The starting design is an 81-residue helical minibinder that lays its first helix across a mostly helical patch of a bacterial group II truncated hemoglobin. Every structure and binding effect described here comes from computation, and none has been measured.

Target sequence: MSEATASTPQSLYDLLGGEPEATNQIRDIVEAFYDVMDSDENAKTIRLMHPKDLTSSREKLFMFLTGWTGGPQLYIERYGHPFLRRRHLPFKIGEEERDQWIYCMTKGMLHLKMEEAKIKALLNALYPIADFMRNQ

Starting design: GLYEQEQTMVDLQIERFEEIVAEYRAKGASREDIRRALLASLEEFFRKLNRSPYGKMVSPENKRRMRRRLERAIRRLLRKL

The two are predicted to dock like this:
Amino acid sequence: MSEATASTPQSLYDLLGGEPEATNQIRDIVEAFYDVMDSDENAKTIRLMHPKDLTSSREKLFMFLTGWTGGPQLYIERYGHPFLRRRHLPFKIGEEERDQWIYCMTKGMLHLKMEEAKIKALLNALYPIADFMRNQ
Amino acid sequence: GLYEQEQTMVDLQIERFEEIVAEYRAKGASREDIRRALLASLEEFFRKLNRSPYGKMVSPENKRRMRRRLERAIRRLLRKL
């Protein structure tokens, strides 16, 4: 494999193993992400932006990421268009919040002992999304 | 077409365009000021994309598709003024 296109699976979902492995991996990632956010002092700022009970947040992110990676469009089927920026408009989201969000993703995936190449591919794609959420 | 990640970035940028229109209208800005702001935001989108590791993986053809979709969104928003 000598070119990025030639080495790239059809989708991030395919990179994670396709159905059902990718769906299970995404669920594990979301759970690890929120476990880090819920317990790590380095994520306190974004934790305080979330409800005390993270159940709905966990479900929504799982559904969103499954579709976003190229799997079933679970979020759109249930809630319609995500309108991510509009839904976050009431919150002040700056560089600190972006960085903590990425930190939780990174630490969660490392805790799961995911292959480094998969972690890098996911983080590279996630960072622009997290940065686009900034309103500061 | 576009991969899901590319479509998501386009959708987010369109939300940003809508915010710009609302902010500038609230200030009483002219149609031309709004147009200039939207075009500046469009160029900032590609500047950030092209600097990122992810953006280097987006094919030139898909970058052109993203631009066309964003330009259509700008035209639509300006027509509503």
């Amino acid at each position: 494999m000598s070119e990025a296109t030639a080495s790239t699976p059809q989708s991030l979902y395919d990179l994670l193993g396709g159905e059902p492995e990718a769906t299970n991996q995404i669920r594990d990632i979301v759970e690890a992400f929120y476990d880090v956010m819920d317990s790590d002092e380095n994520a306190k700022t974004i934790r305080l932006m979330h409800p005390k009970d993270l159940t709905s947040s966990r479900e929504k992110l799982f559904m969103f990421l499954t579709g976003w990676t190229g799997g079933p469009q679970l979020y759109i089927e249930r809630y319609g268009h995500p309108f991510l920026r509009r839904r976050h408009l009431p919150f002040k989201i700056g560089e600190e919040e972006r960085d903590q969000w990425i930190y939780c993703m990174t630490k969660g995936m490392l805790h799961l002992k995911m292959e480094e190449a998969k972690i890098k591919a996911l983080l590279n794609a996630l960072y622009p999304i997290a940065d686009f959420m900034r309103n500061q | 077409g576009l991969y899901e990640q590319e479509q998501t970035m386009v959708d987010l940028q369109i939300e940003r365009f809508e915010e710009i229109v609302a902010e500038y209208r609230a200030k009483g800005a002219s149609r031309e000021d709004i147009r200039r702001a939207l075009l500046a935001s469009l160029e900032e989108f590609f500047r950030k994309l092209n600097r990122s590791p992810y953006g280097k993986m987006v094919s030139p053809e898909n970058k052109r598709r993203m631009r066309r979709r964003l330009e259509r969104a700008i035209r639509r928003l300006l027509r509503k003024l």

The binder's first helix runs from the target's Trp68, past Ile129 and Phe132, to Arg85. Its second helix sits beside the target's Asp131 and Phe132, and its third reaches Asn124, Ala125 and Pro128. Each mutant is made from the best design so far and compared with it.

## Mutant 1: F45W

Problem: Phe45 sits in the binder's second helix. What does F45W, a larger aromatic ring, do?

Solution: Computed binding stays about level, and the starting design is kept. Both rings rest against the target's Phe132. The binder's Arg16 and Lys48 also settle against the target's Arg85 and Phe132, respectively, to no evident benefit.

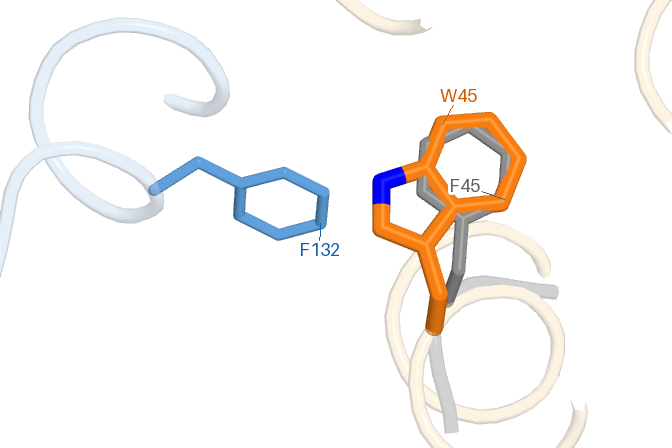
F45W beside the target's Phe132, with the old side chain in gray, the new one in orange and the target in blue. In every panel, a dashed line is a polar contact in that particular model; the text follows the consensus of the predictions, so the two can differ.

## Mutant 2: R16K

Problem: Does R16K, which trades one positive side chain for another in the first helix, matter?

Solution: The mutant scores about the same, so Arg16 stays. Arginine lies near the target's similarly charged Arg85, which lysine only grazes, and the binder's Tyr54 loses contact with the target's Pro128. Keeping the charge probably leaves any repulsion in place.

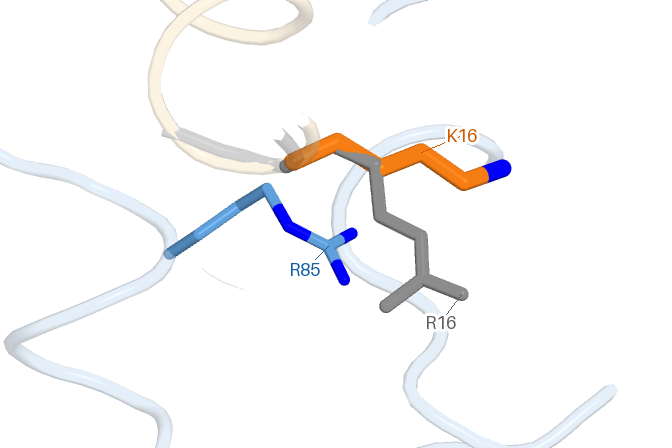
R16K next to the target's Arg85.

## Mutant 3: M9L

Problem: M9L replaces a flexible methionine in the first helix with a branched leucine. How does it fare?

Solution: It is predicted to bind better and becomes the best design so far. Leucine keeps methionine's contacts with the target's Pro128 and Phe132 and adds Ile129, while the binder's Lys48 comes to rest on Phe132. The branched shape seems to fit this nonpolar patch more snugly.

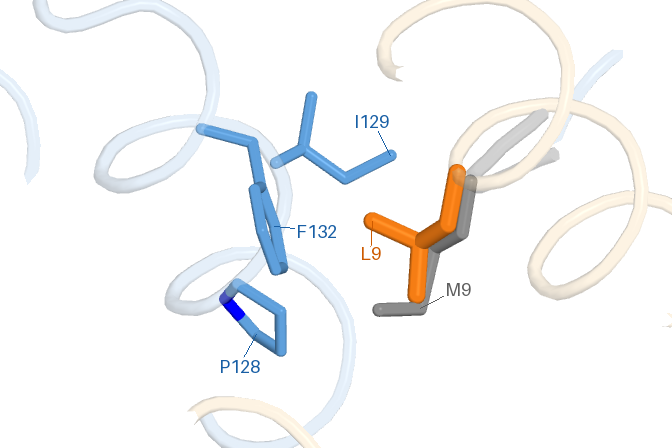
M9L with the target's Pro128, Ile129 and Phe132.

## Mutant 4: L9R

Problem: What happens when L9R puts a long, charged side chain at the same position?

Solution: Computed binding goes down sharply. Leu9 nestles against the target's Pro128, Ile129 and Phe132, but with arginine the binder cannot be placed reliably. The cost of burying a charge among nonpolar residues is a likely cause.

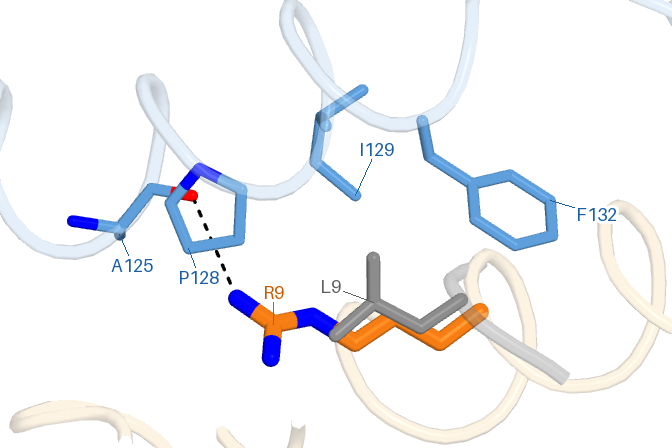
L9R with the target's Ala125, Pro128, Ile129 and Phe132.

## Mutant 5: S52T

Problem: Ser52 lies in a binder loop. What comes of adding a methyl group with S52T?

Solution: The modelled interaction gets much stronger, and S52T is carried forward with M9L. Serine has no lasting contact with the target, whereas threonine leans on the target's Tyr127. The methyl group plausibly extends the packed surface without giving up the hydroxyl.

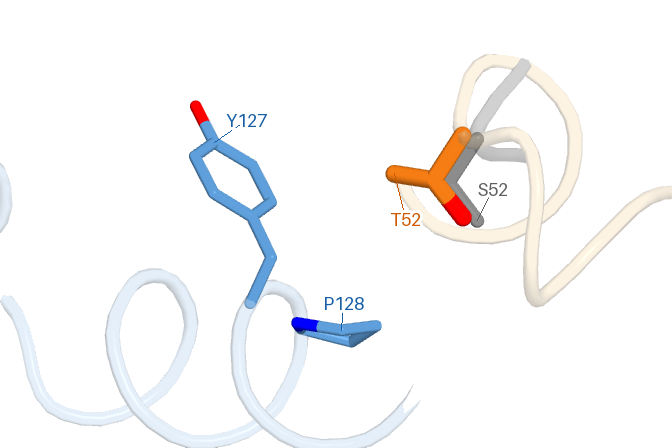
S52T near the target's Tyr127 and Pro128.

## Mutant 6: E15P

Problem: How does the design respond to E15P, glutamate to proline in the first helix?

Solution: It scores far below the best design so far. Glu15 lies against the target's Phe83 and Arg85 and hydrogen-bonds to the backbone of Leu84, Arg85 and Arg86. Proline touches Arg85 and Arg86 but makes none of those bonds, and it may also distort the helix. New packing of the binder's Arg16 against Arg85 does not compensate.

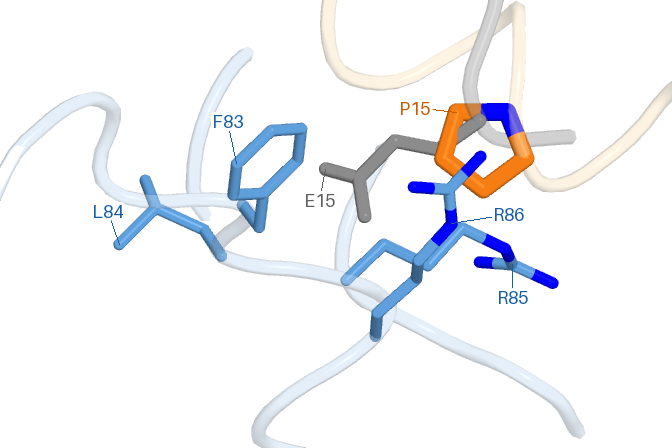
E15P with the target's Phe83, Leu84, Arg85 and Arg86.

## Mutant 7: E15I

Problem: What about E15I, which offers a branched, nonpolar side chain there?

Solution: This mutant comes out far behind in the prediction. No trustworthy bound arrangement emerges, so its contacts are unknown. Isoleucine's side chain cannot accept hydrogen bonds, which points to the loss of glutamate's grip on the target's backbone.

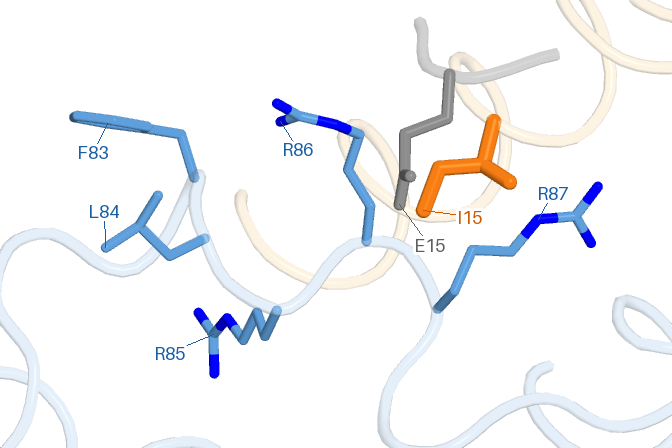
E15I beside the target's stretch from Phe83 to Arg87.

## Mutant 8: T8V

Problem: T8V swaps a hydroxyl for a methyl group in the first helix. Which way does the prediction move?

Solution: Computed binding goes down, and Thr8 stays. Valine keeps threonine's contacts with the target's Trp68 and Ile129 and even adds Phe64, so the contacts do not explain the drop.

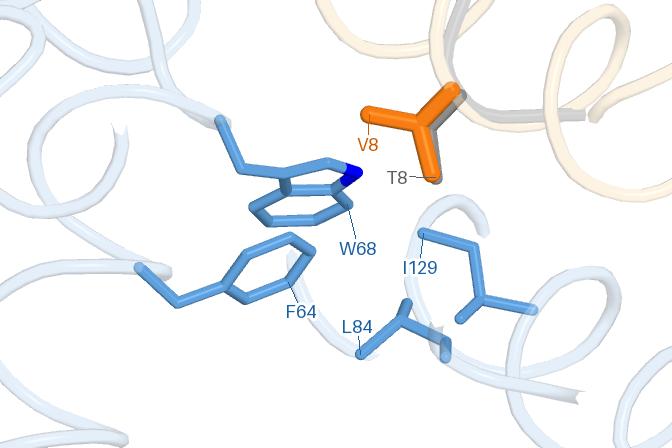
T8V among the target's Phe64, Trp68, Leu84 and Ile129.

## Mutant 9: F45R

Problem: What does F45R do by exchanging an aromatic ring in the second helix for a positive charge?

Solution: The mutant is predicted to bind much worse. Arginine still meets the target's Phe132, but the binder's Lys48 no longer does. Since tryptophan is tolerated here, the position appears to prefer an aromatic, largely nonpolar partner for Phe132.

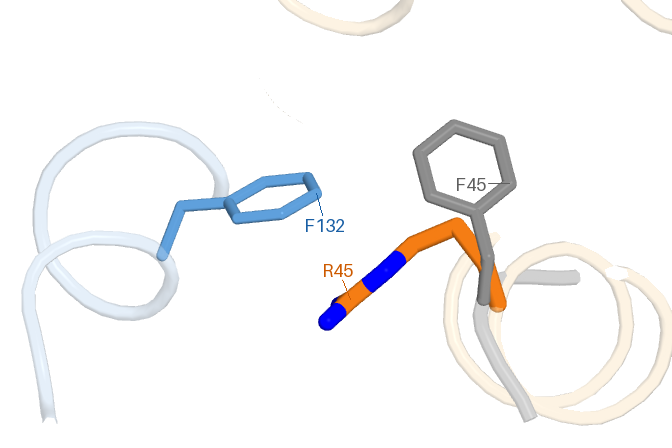
F45R next to the target's Phe132.

## Mutant 10: Q5Y

Problem: Gln5 sits early in the binder's first helix. How does Q5Y, with its aromatic ring, compare?

Solution: The modelled interaction gets much weaker. Like glutamine, tyrosine contacts the target's Leu12 and Trp68, and it bonds to Trp68 backbone to backbone. The binder's Tyr3 gains contacts with the target's Gln10 and Ser11, but the binder's Glu4 loses its hydrogen bond to the target's Gln73. The ring may nudge this end of the helix out of place.

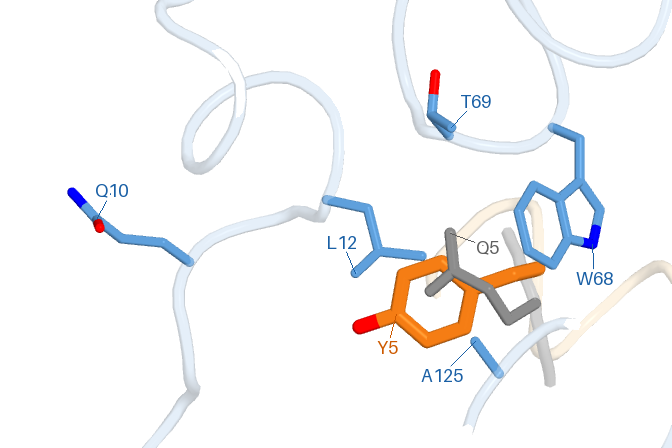
Q5Y with the target's Gln10, Leu12, Trp68, Thr69 and Ala125.

## Mutant 11: L12Y

Problem: The binder's own Leu12 lies midway along the interface. What is the effect of L12Y?

Solution: Computed binding goes down steeply. Leucine contacts the target's Leu84, Arg85 and Ile129. Tyrosine gives up Ile129, reaches Phe132 and Met133, and hydrogen-bonds to Arg85 and the backbone of Phe132, while the binder's Arg16 also meets Arg85. These gains do not account for the result, though the larger, more polar side chain may fit poorly.

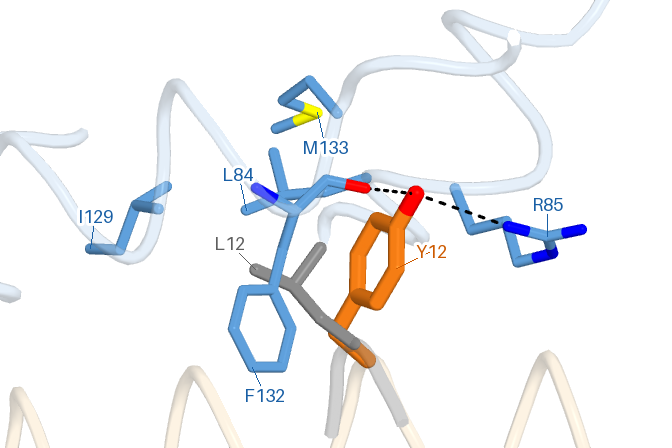
L12Y among the target's Leu84, Arg85, Ile129, Phe132 and Met133.

## Mutant 12: Q5H

Problem: Q5H puts a ring smaller than tyrosine's in place of the binder's Gln5. Where does it land?

Solution: It scores far below the best design so far. Histidine keeps the contacts with the target's Leu12 and Trp68, with a backbone-to-backbone bond to the latter, and the binder's Tyr3 picks up the target's Ser11. Again the binder's Glu4 loses its bond to the target's Gln73, suggesting that both rings disturb their neighbor.

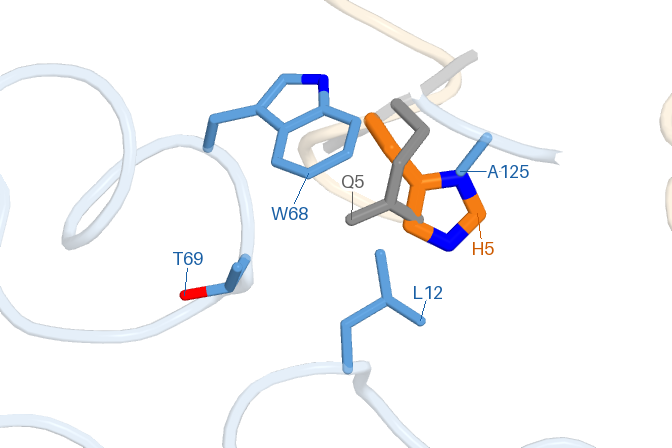
Q5H with the target's Leu12, Trp68, Thr69 and Ala125.

## Mutant 13: E4D

Problem: E4D keeps a negative charge in the first helix but shortens it by one carbon. Does that change anything?

Solution: The mutant is predicted to bind far worse. Glu4 lies on the target's Trp68 and hydrogen-bonds to Gln73, whereas aspartate only brushes Gly67 and Trp68. The binder's Tyr54 also loses the target's Asn124. Charge alone seems insufficient without glutamate's reach.

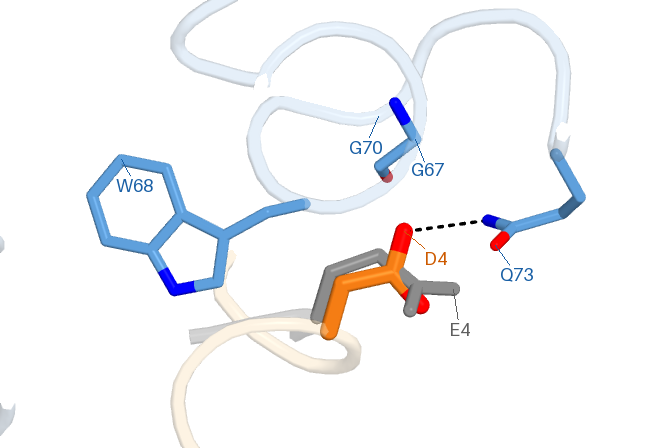
E4D near the target's Gly67, Trp68, Gly70 and Gln73.

## Mutant 14: E15W

Problem: What follows when E15W puts a broad aromatic surface in place of the binder's Glu15?

Solution: The modelled interaction gets far weaker, and the binder has no dependable placement on the target. Proline, isoleucine and tryptophan differ widely in shape, so their shared lack of a carboxylate to bond with the target's backbone is the simplest explanation.

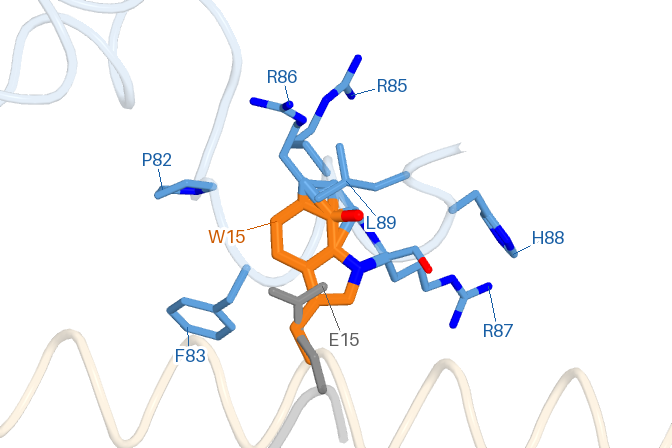
E15W with nearby target residues, including Phe83, Arg85 and Arg86.

## Mutant 15: Y54E

Problem: Y54E turns a tyrosine in the third helix into glutamate. How does this mutant rank?

Solution: It comes out far behind in the prediction. Tyr54 covers the target's Asn124, Ala125 and Pro128, and glutamate lets go of Pro128, although the binder's Arg16 gains contact with the target's Arg85. Aromatic rings stack well on proline, and a charged chain is probably a poor substitute.

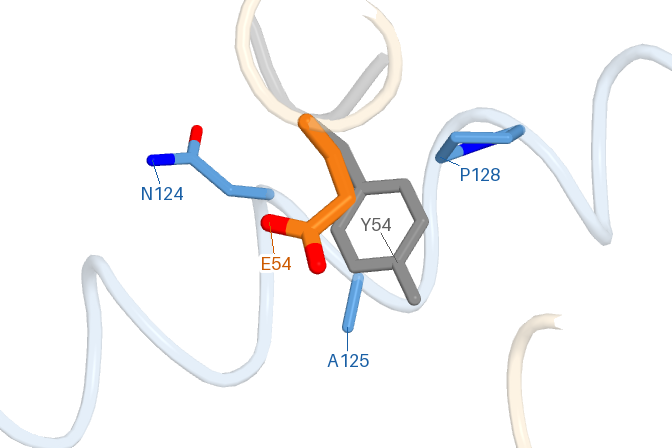
Y54E beside the target's Asn124, Ala125 and Pro128.

## Mutant 16: L9F

Problem: L9F keeps the binder's position 9 nonpolar while enlarging it. What is the result?

Solution: Computed binding goes down by a wide margin. Leucine fits against the target's Pro128, Ile129 and Phe132, while phenylalanine leaves the binder's placement uncertain. Taken with methionine and arginine, this suggests that the site selects for size and shape as well as nonpolar character.

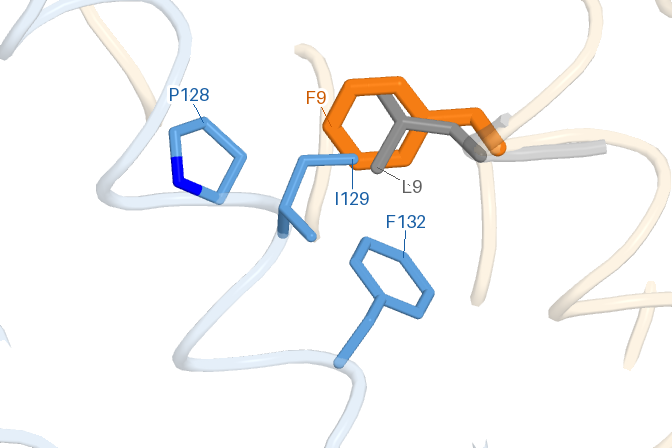
L9F with the target's Pro128, Ile129 and Phe132.

## Mutant 17: Y3S

Problem: Tyr3 sits in the loop before the binder's first helix. What does trimming it with Y3S do?

Solution: The mutant scores above the best design so far and takes its place. Tyrosine touches the target's Pro9, while serine makes no consistent contact. Farther along, the binder's Asp11 gains a hydrogen bond to the target's His81, so removing the ring may let the helix settle more favorably.

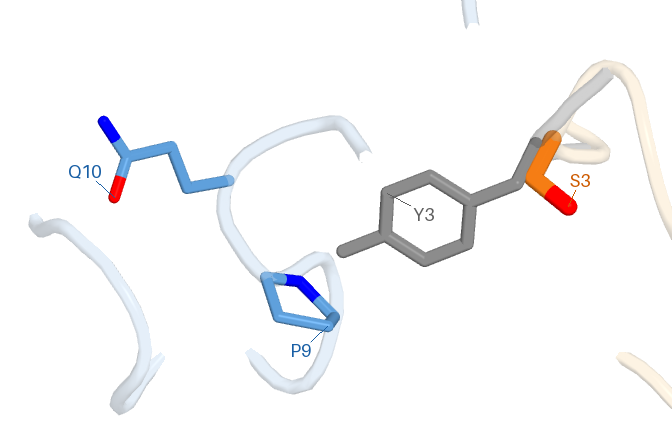
Y3S near the target's Pro9 and Gln10.

## Mutant 18: L49M

Problem: How does L49M, a longer and more flexible side chain in the second helix, perform?

Solution: It is predicted to bind worse, so Leu49 stays. Both side chains merely skim the target's Phe132, which leaves the difference unexplained by interface contacts.

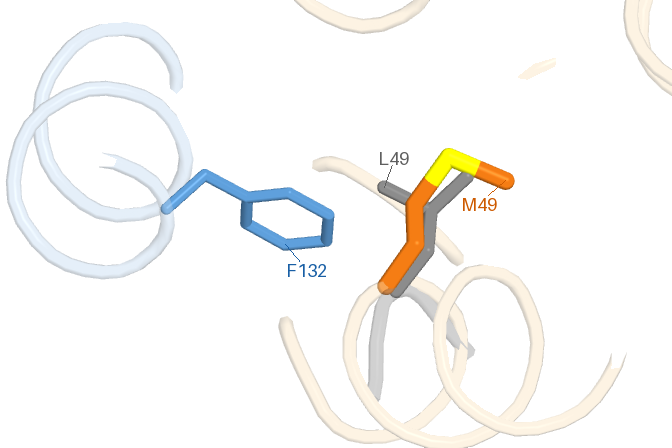
L49M next to the target's Phe132.

## The resulting design

The best design overall carries Y3S, M9L and S52T. It is predicted to bind far better than the start, and its interface is modelled with confidence.

Final sequence: GLSEQEQTLVDLQIERFEEIVAEYRAKGASREDIRRALLASLEEFFRKLNRTPYGKMVSPENKRRMRRRLERAIRRLLRKL

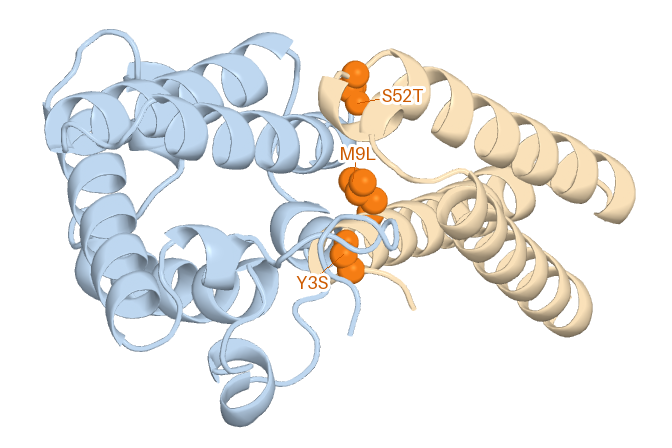
The whole final complex, with the target in pale blue, the binder in pale orange and the side chains that differ from the start as orange spheres.

## What this target wants

The predictions favor a first helix with a closely fitted nonpolar center: leucine at binder position 9 against the target's Pro128, Ile129 and Phe132, and leucine at position 12 against Leu84, Arg85, Ile129 and Phe132. Polar side chains flank that center. At one end, the binder's Glu4, Gln5 and Thr8 gather around the target's Trp68, with Glu4 reaching the target's Gln73. At the other, the binder's Glu15 bonds to the target's backbone from Leu84 to Arg86. The binder's Glu18, Glu19 and Lys48 form salt bridges with the target's Arg86, Arg85 and Asp131, respectively, though no mutant tests them.

Elsewhere on the binder, the predictions favor an aromatic ring at position 45 for the target's Phe132, threonine at 52 for Tyr127, tyrosine at 54 for Pro128, serine over tyrosine at 3, and leucine over methionine at 49.

They argue against bulky rings at binder positions 5, 9 and 12, charges at 9, 45 and 54, a shorter acid at 4, valine at 8, and giving up the carboxylate at 15. Extra contacts alone are a poor guide here, as computed binding appears to depend more on a side chain's length, shape and polarity suiting its site.